Biochemist: The target is an AraC family transcriptional regulator from Vibrio atlanticus: MNINVVDCKSTEILYSRGSGKYNDAAANAWGQLMPFVYSNRLIQPETIMIGISHDDPNITHVDNIRYDACATIVTEMELPEGIDRKTILGGKYAKALHKGTYEKLSEAYSYLLLKWLPDSGFELRDQPCFEVYLNRDPRRTKPENLKTEIYIPIK

The starting nanobody, numbered sequentially along its chain, is: EVQLQASGGGLVQAGGSLRLSCAASGRTSSIYAMAWFRQAPGKEREFVTAIMGSDGTTSYTDSVKGRFTISRDNAKNTVYLEMNSLKPEDTAVYYCATSNYFLGPFFLFDEEYDYWGQGTQVTVSS

Modelled complex:
């Protein structure tokens, strides 16, 4: 896994939150956000889709696990219930490329947080980790060849 | 491999109702998401609704919210689309599709679905 230390700018996003088991929470969050932003033509070629996993499923009760489905969209439009604005704070991140299915992202996070980070000399910042979905046309890419960037906030 | 059989289309007057069915067979235990797409004459195929994950999370395109309801019967490996308050704009061939994978934000794009039914015609007259 290629891991690079990068400096990111703060990024304004629209998001929707799901809760529960991460795959179901993510399906719920994307299911709320995407019809709204797509039908209102808010998606541009430069728009980035971001997932934020706020909680460790090994520690946090499943009913309290939170996932944010995010898109880098800035708009003055009135937002429906369940969709809000926030900023993903910039700063120093460890960026890692995950090549594989979305279901295997938890293994990539575990490696980064439990094995790479302790040996890296860096420490976590009090910000959430997030992932960037790179494939806009996964049909051209077998599931095992999908690409997702994982961002770990470090100091 | 998954095979899909869509049915339940027909001719209905505006304001009427229809119920579509999509029955899956084959390796159905791996299905993560089932969706309905539609294609009106001269238009691109568009997302209508999906039911996803173990919790049965649903999503709807804005033009059908409040009128259409997706549901599934996991014992029969079948999804249903209840269509109420039908409008002439709902006239299309309706296709069901499945994915064995979590699609993240991309669940509304038809190219993400690997298995497709043959479609069923819905015609709404004024």
């Amino acid at each position: 896994m290629n891991i690079n230390v990068v400096d990111c700018k703060s990024t304004e996003i629209l998001y929707s939150r799901g809760s529960g088991k991460y795959n179901d929470a993510a399906a719920n969050a994307w299911g709320q956000l995407m019809p709204f932003v797509y039908s209102n033509r808010l998606i541009q070629p430069e728009t980035i889709m971001i997932g934020i996993s706020h909680d460790d499923p090994n520690i946090t009760h499943v009913d309290n696990i939170r996932y944010d489905a995010c898109a880098t969209i800035v708009t003055e439009m009135e937002l429906p219930e369940g969709i809000d604005r926030k900023t993903i704070l910039g700063g120093k991140y460890a960026k890692a490329l995950h090549k594989g299915t979305y279901e295997k992202l938890s293994e990539a996070y575990s490696y980064l947080l439990l094995k790479w980070l302790p040996d890296s000399g860096f420490e976590l910042r009090d910000q959430p980790c997030f992932e960037v979905y790179l494939n806009r046309d996964p049909r051209r890419t077998k599931p095992e060849n999908l690409k997702t960037e994982i961002y770990i906030p470090i100091k | 491999e998954v095979q899909l059989q869509a049915s339940g289309g027909g001719l209905v007057q505006a304001g009427g109702s229809l119920r579509l069915s999509c029955a899956a067979s084959g390796r159905t235990s791996s299905i993560y998401a089932m969706a309905w797409f539609r294609q009106a004459p001269g238009k691109e195929r568009e997302f209508v609704t999906a039911i996803m994950g173990s919790d049965g999370t649903t999503s709807y395109t804005d033009s059908v919210k409040g009128r259409f309801t997706i549901s599934r019967d996991n014992a029969k490996n079948t999804v249903y689309l209840e269509m109420n308050s039908l409008k002439p704009e709902d006239t299309a061939v309706y296709y069901c599709a499945t994915s064995n994978y979590f699609l993240g934000p991309f669940f509304l794009f038809d190219e993400e679905y690997d298995y497709w039914g043959q479609g069923t015609q819905v015609t709404v007259s004024s």

Structural biologist: All structures and changes in binding here are predictions, not measurements.

Biochemist: What does T57S/E112Q do?

Structural biologist: Thr57 in CDR2 rests against the target's helical Ala27 and Asn28, and Glu112 in CDR3 against its loop residue Pro138. The modelled interface improves, so this variant becomes the template, the design that further swaps build on. Ser57 keeps the same neighbours, while Gln112 adds a hydrogen bond to Pro138's backbone. Unlike a carboxylate, an amide can donate to a carbonyl, which may help, though neither swap is tested alone.

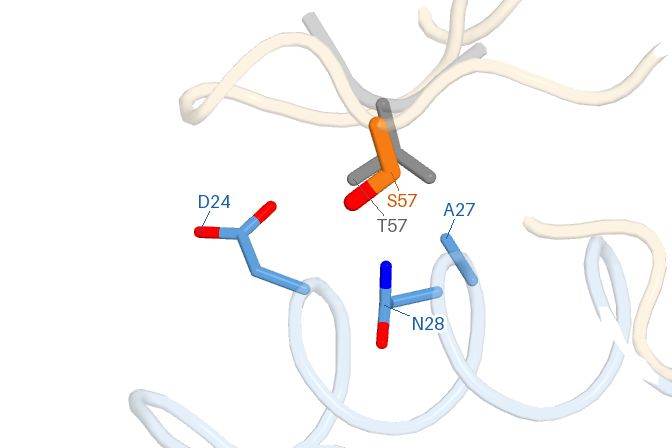
T57S beside target Asp24, Ala27 and Asn28, with the old side chain gray, the new one orange and target residues blue. Only one of the repeated predictions is pictured each time, with dashes for its possible hydrogen bonds; a bond that most other predictions lack is treated as absent in the text.

Biochemist: And S54P/F107G?

Structural biologist: Ser54 in CDR2 hydrogen-bonds to target Asp24 through both backbone and side chain. Phe107 in CDR3 covers the target's helical Trp30, Gly31, Met34 and Pro35. The modelled interaction gets much weaker, and no reliable binding arrangement emerges. Proline cannot donate those hydrogen bonds and glycine leaves a hydrophobic patch bare, so either could be responsible.

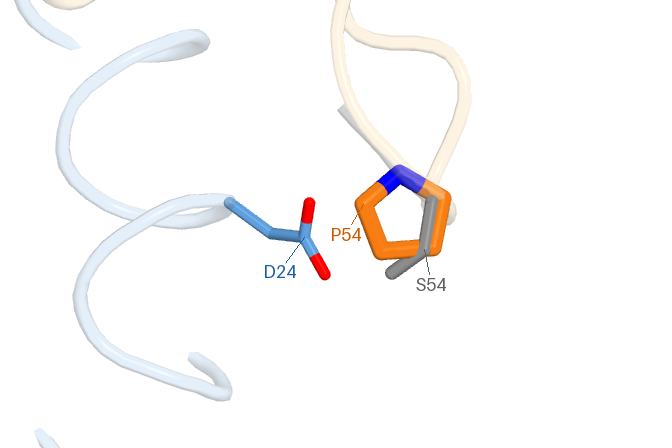
S54P near target Asp24, with the variant overlaid on the template's pose.

Biochemist: What about N100D/F107G?

Structural biologist: Asn100 in CDR3 has no lasting contact with the target, whereas Phe107 lies on that helix. Again the modelled interface deteriorates sharply, and the nanobody's placement is uncertain. The missing ring is the common suspect, although Asp100 could also disturb the loop.

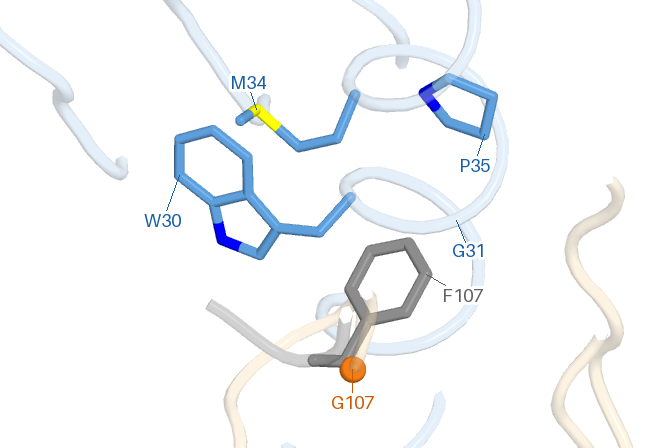
F107G overlaid on the template's pose, with target Trp30, Gly31, Met34 and Pro35.

Biochemist: How does M52K/Q112S fare?

Structural biologist: Met52 in CDR2 touches target Ala27, and Gln112 bonds to target Pro138. The result is a far weaker modelled interaction. Lys52 still reaches Ala27, but Ser112 trades Pro138 for a hydrogen bond to target Arg136. The binder's Phe106 also leaves Pro138, and its Asp62 stops resting on target Ser39. A charge beside nonpolar alanine, or the shorter reach of serine, may be the cost.

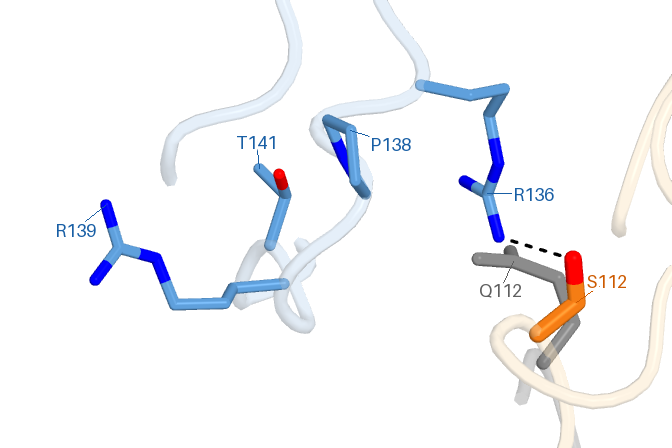
Q112S with target Arg136, Pro138, Arg139 and Thr141.

Biochemist: What happens with D114A?

Structural biologist: Asp114 in CDR3 makes no consistent target contact. The modelled interaction gets stronger, and Ala114 joins the template. It stays clear of the target too, though the binder's Tyr101 now meets target Glu103. Removing the charge may let the loop settle differently, but the contacts don't establish why.

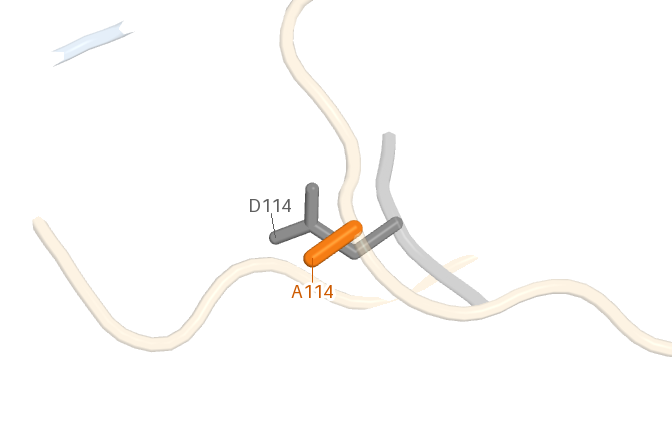
D114A, with no target residue near enough to draw.

Biochemist: And S54Y/G104D?

Structural biologist: Ser54 bonds to target Asp24, and Gly104 in CDR3 just grazes target Trp30 and Tyr102. The modelled interface deteriorates badly, leaving no trustworthy pose. Tyrosine may be too bulky, or aspartate may force a charge between aromatic residues.

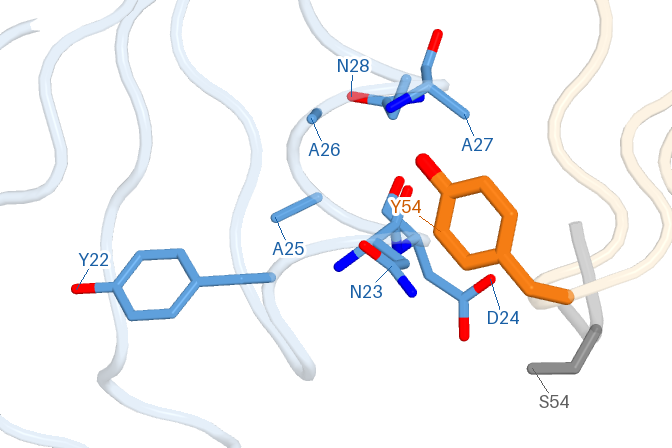
S54Y overlaid on the template's pose, with target residues Tyr22 through Asn28.

Biochemist: What comes of S57G/L108P?

Structural biologist: Ser57 sits against target Ala27 and Asn28, and Leu108 in CDR3 against the target's helical Met34 and Tyr38. This pair makes the modelled interaction much weaker. Gly57 only brushes Asn28, and Pro108 only brushes Tyr38. The binder's Met52 and Phe107 also lose target Ala27 and Pro35, respectively. Both swaps probably thin the packing, and proline may bend the loop.

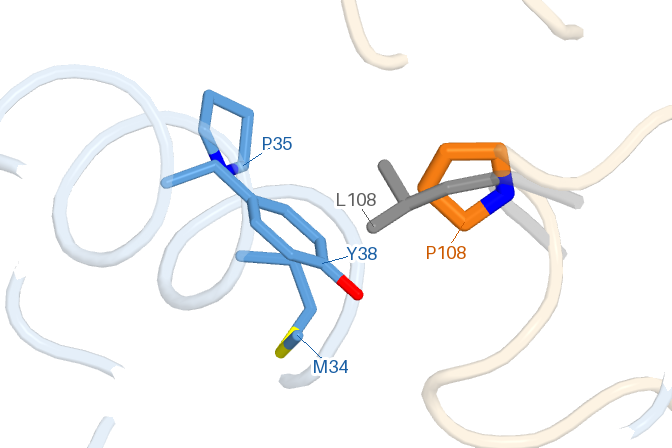
L108P with target Met34, Pro35 and Tyr38.

Biochemist: How about S54Y/F109L?

Structural biologist: Besides the bonds from Ser54 to target Asp24, this involves Phe109 in CDR3, which contacts target Tyr38, Pro138 and Arg139. A large deterioration of the modelled interface follows, with no dependable placement. Tyr54 is again a suspect, but leucine also lacks the flat face that may suit those neighbours.

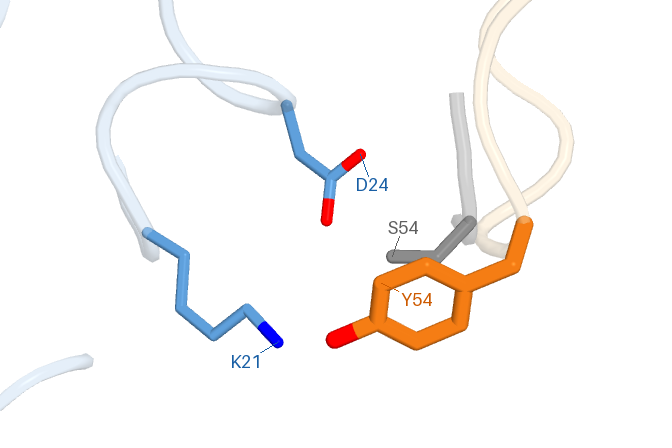
S54Y overlaid on the template's pose, near target Lys21 and Asp24.

Biochemist: What does L108A do by itself?

Structural biologist: Leu108 nestles against target Met34 and Tyr38. With alanine there, the modelled interaction gets far weaker and the pose becomes uncertain. This swap isolates the position, suggesting that a methyl group cannot replace leucine's hydrophobic bulk.

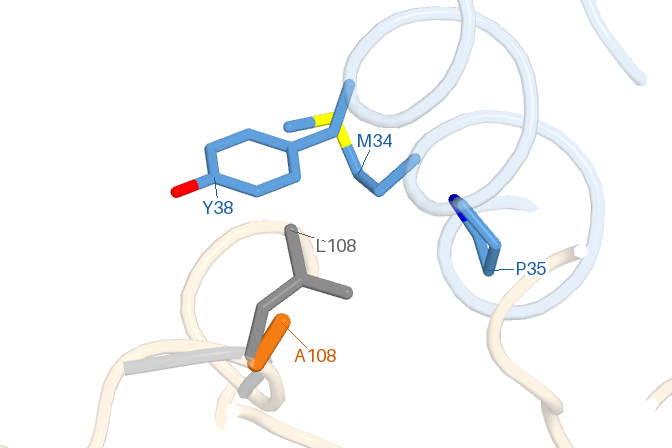
L108A overlaid on the template's pose, with target Met34, Pro35 and Tyr38.

Biochemist: And L108Q/E111D?

Structural biologist: Leu108 has those same partners, while Glu111 in CDR3 lies along target Arg139 and hydrogen-bonds to the backbone of target Arg140. The modelled interface deteriorates greatly. Gln108 keeps Met34 but loses Tyr38. Asp111 keeps Arg139, loses the hydrogen bond and sits near the like charge of target Asp137. The binder's Met52, Tyr101 and Phe107 also shed contacts. Polarity at 108 and repulsion at 111 could both contribute.

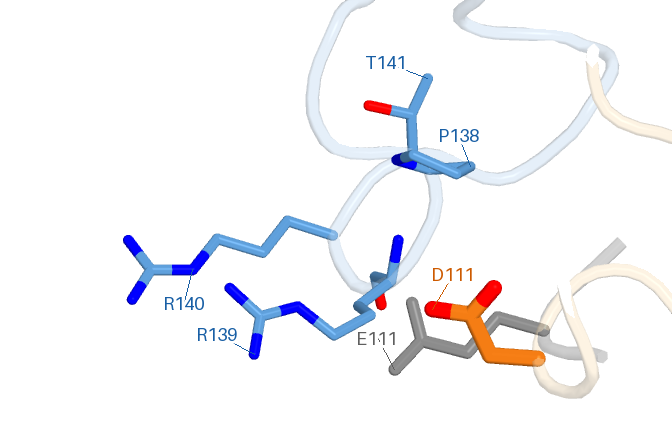
E111D with target Pro138, Arg139, Arg140 and Thr141.

Biochemist: What about S54N/S59Y?

Structural biologist: Ser54 bonds to target Asp24, and Ser59, also in CDR2, sits against target Gly31 and hydrogen-bonds to its backbone. The modelled interaction is much weaker, without a credible pose. Glycine lets a small serine approach the helix closely, so tyrosine may not fit, though Asn54 could share the blame.

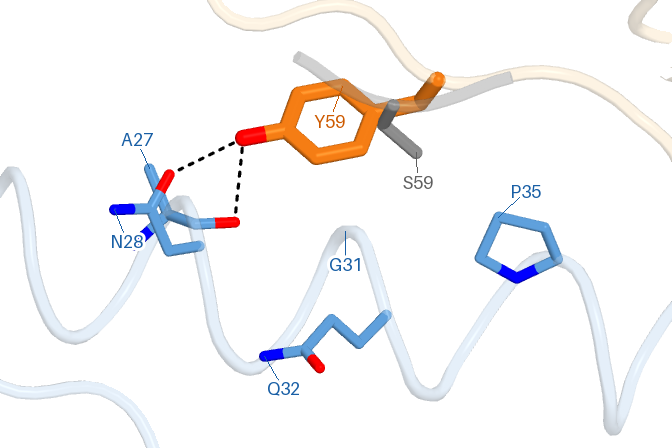
S59Y with target Ala27, Asn28, Gly31, Gln32 and Pro35.

Biochemist: How does G104D/F107Y turn out?

Structural biologist: Gly104 skims target Trp30 and Tyr102, and Phe107 covers the helical patch around target Gly31. The modelled interface suffers a large deterioration, and the arrangement is unresolved. Both swaps bring polar groups to a largely nonpolar surface, which may be costly.

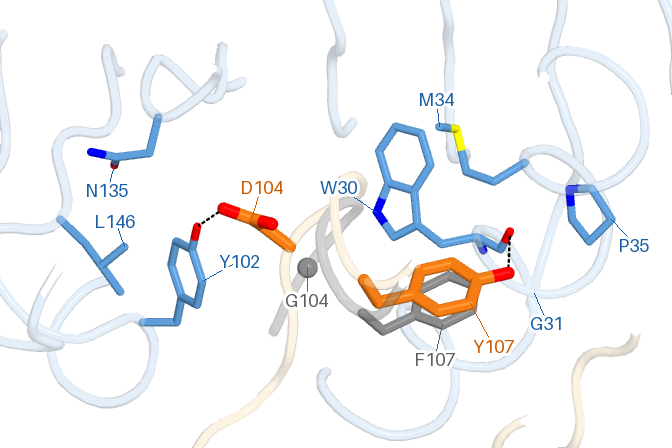
F107Y and G104D with target Trp30, Gly31, Met34, Pro35, Tyr102, Asn135 and Leu146.

Biochemist: And F107T alone?

Structural biologist: Phe107 spans target Trp30, Gly31, Met34 and Pro35. Replacing it makes the modelled interaction far weaker. Thr107 holds no steady contact with the target, so the broad nonpolar ring appears important in its own right.

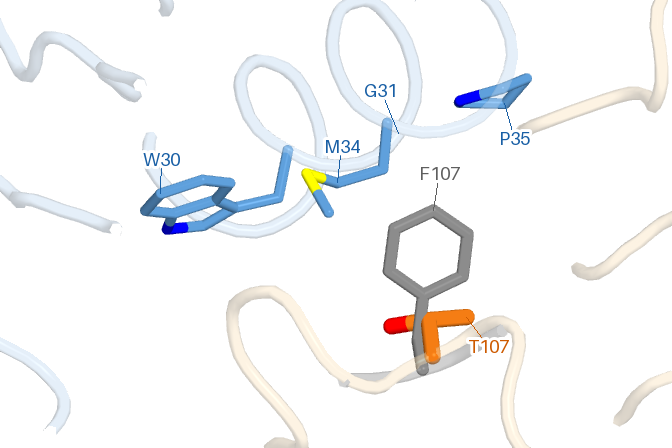
F107T with target Trp30, Gly31, Met34 and Pro35.

Biochemist: What happens with L103F/F107Y?

Structural biologist: Leu103 in CDR3 lightly touches target Tyr102, and Phe107 occupies its usual patch. The modelled interface deteriorates steeply. Phe103 reaches target Leu146, and Tyr107 hydrogen-bonds to the backbone of Trp30 but gives up Pro35. The binder's Phe102 exchanges target Tyr102 for Trp30, while its Tyr101 and Pro105 lose target Glu103 and Tyr133, respectively. The new contacts seem to come at the expense of the loop's overall fit.

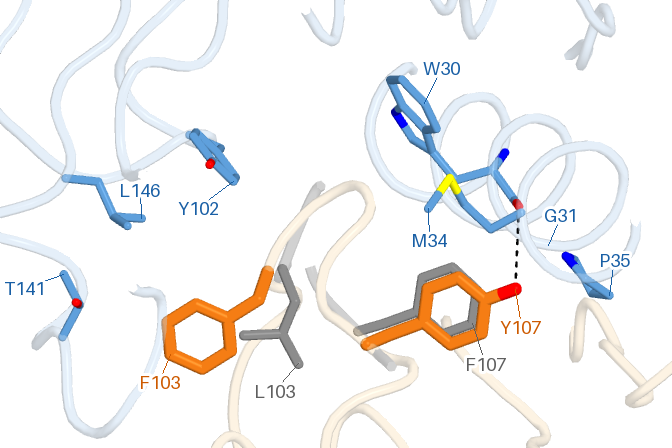
F107Y and L103F with target Trp30, Gly31, Met34, Pro35, Tyr102, Thr141 and Leu146.

Biochemist: And D55G/S57V?

Structural biologist: Asp55 in CDR2 presses against the target's likewise negative Asp24, and Ser57 lies on target Ala27 and Asn28. The modelled interaction gets stronger, and both swaps enter the template. Gly55 scarcely touches Asp24, while Val57 contacts it along with Ala27 and Asn28. Relieved repulsion and fuller packing plausibly outweigh the losses: the binder's Ser54 gives up its backbone bond to Asp24, its Tyr32 a bond to target Asn23, and its Met52 the contact with Ala27.

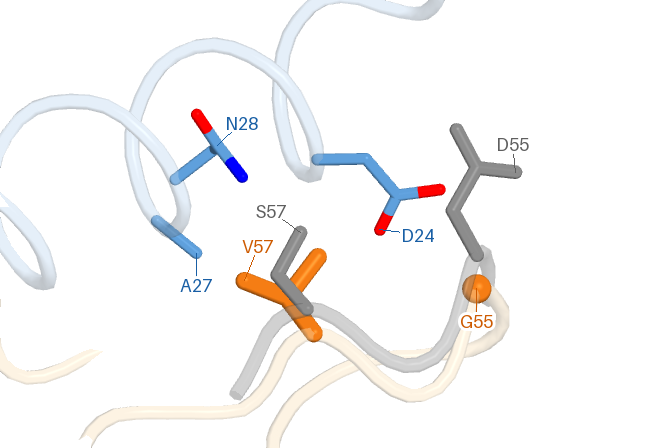
S57V and D55G with target Asp24, Ala27 and Asn28.

Biochemist: Which design comes out best overall?

Structural biologist: That one, carrying D55G/T57V/E112Q/D114A relative to the start. Its modelled interface is greatly improved and confidently predicted.

Its sequence is: EVQLQASGGGLVQAGGSLRLSCAASGRTSSIYAMAWFRQAPGKEREFVTAIMGSGGVTSYTDSVKGRFTISRDNAKNTVYLEMNSLKPEDTAVYYCATSNYFLGPFFLFDEQYAYWGQGTQVTVSS

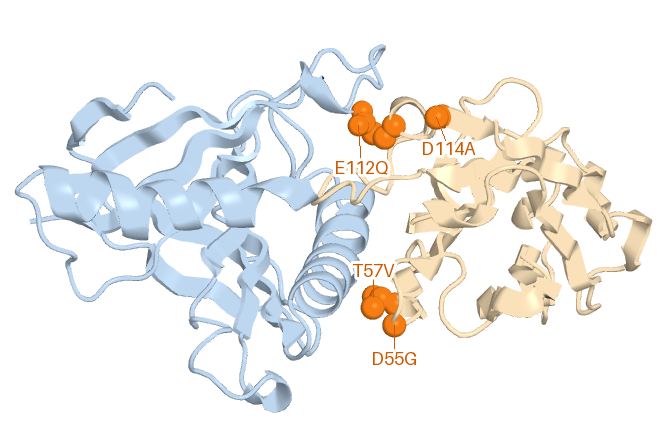
The final complex, with the target pale blue, the binder pale orange and side chains that differ from the start as orange spheres.

Biochemist: So what does this target want from a binder?

Structural biologist: The predictions favor a hydrophobic CDR3 spread over the target's helix from Trp30 to Tyr38. The clearest evidence supports phenylalanine at binder position 107 and leucine at 108. Around them, Pro105 meets target Trp30, Met34, Met49 and Tyr133, while the binder's aromatic Tyr101, Phe102, Phe106 and Phe109 extend the contact. Of those, only 109 is varied, and never alone.

At the edges, they favor valine at 57 paired with glycine at 55, a small hydrogen-bonding serine at 59, glutamate at 111 beside target Arg139, and neutral residues at 112 and 114, specifically glutamine and alanine. They argue against smaller or more polar side chains at 107 and 108. More tentatively, since those swaps come in pairs, avoid replacing the binder's Ser54 or Gly104, or placing acidic groups beside the target's Asp24 or Asp137.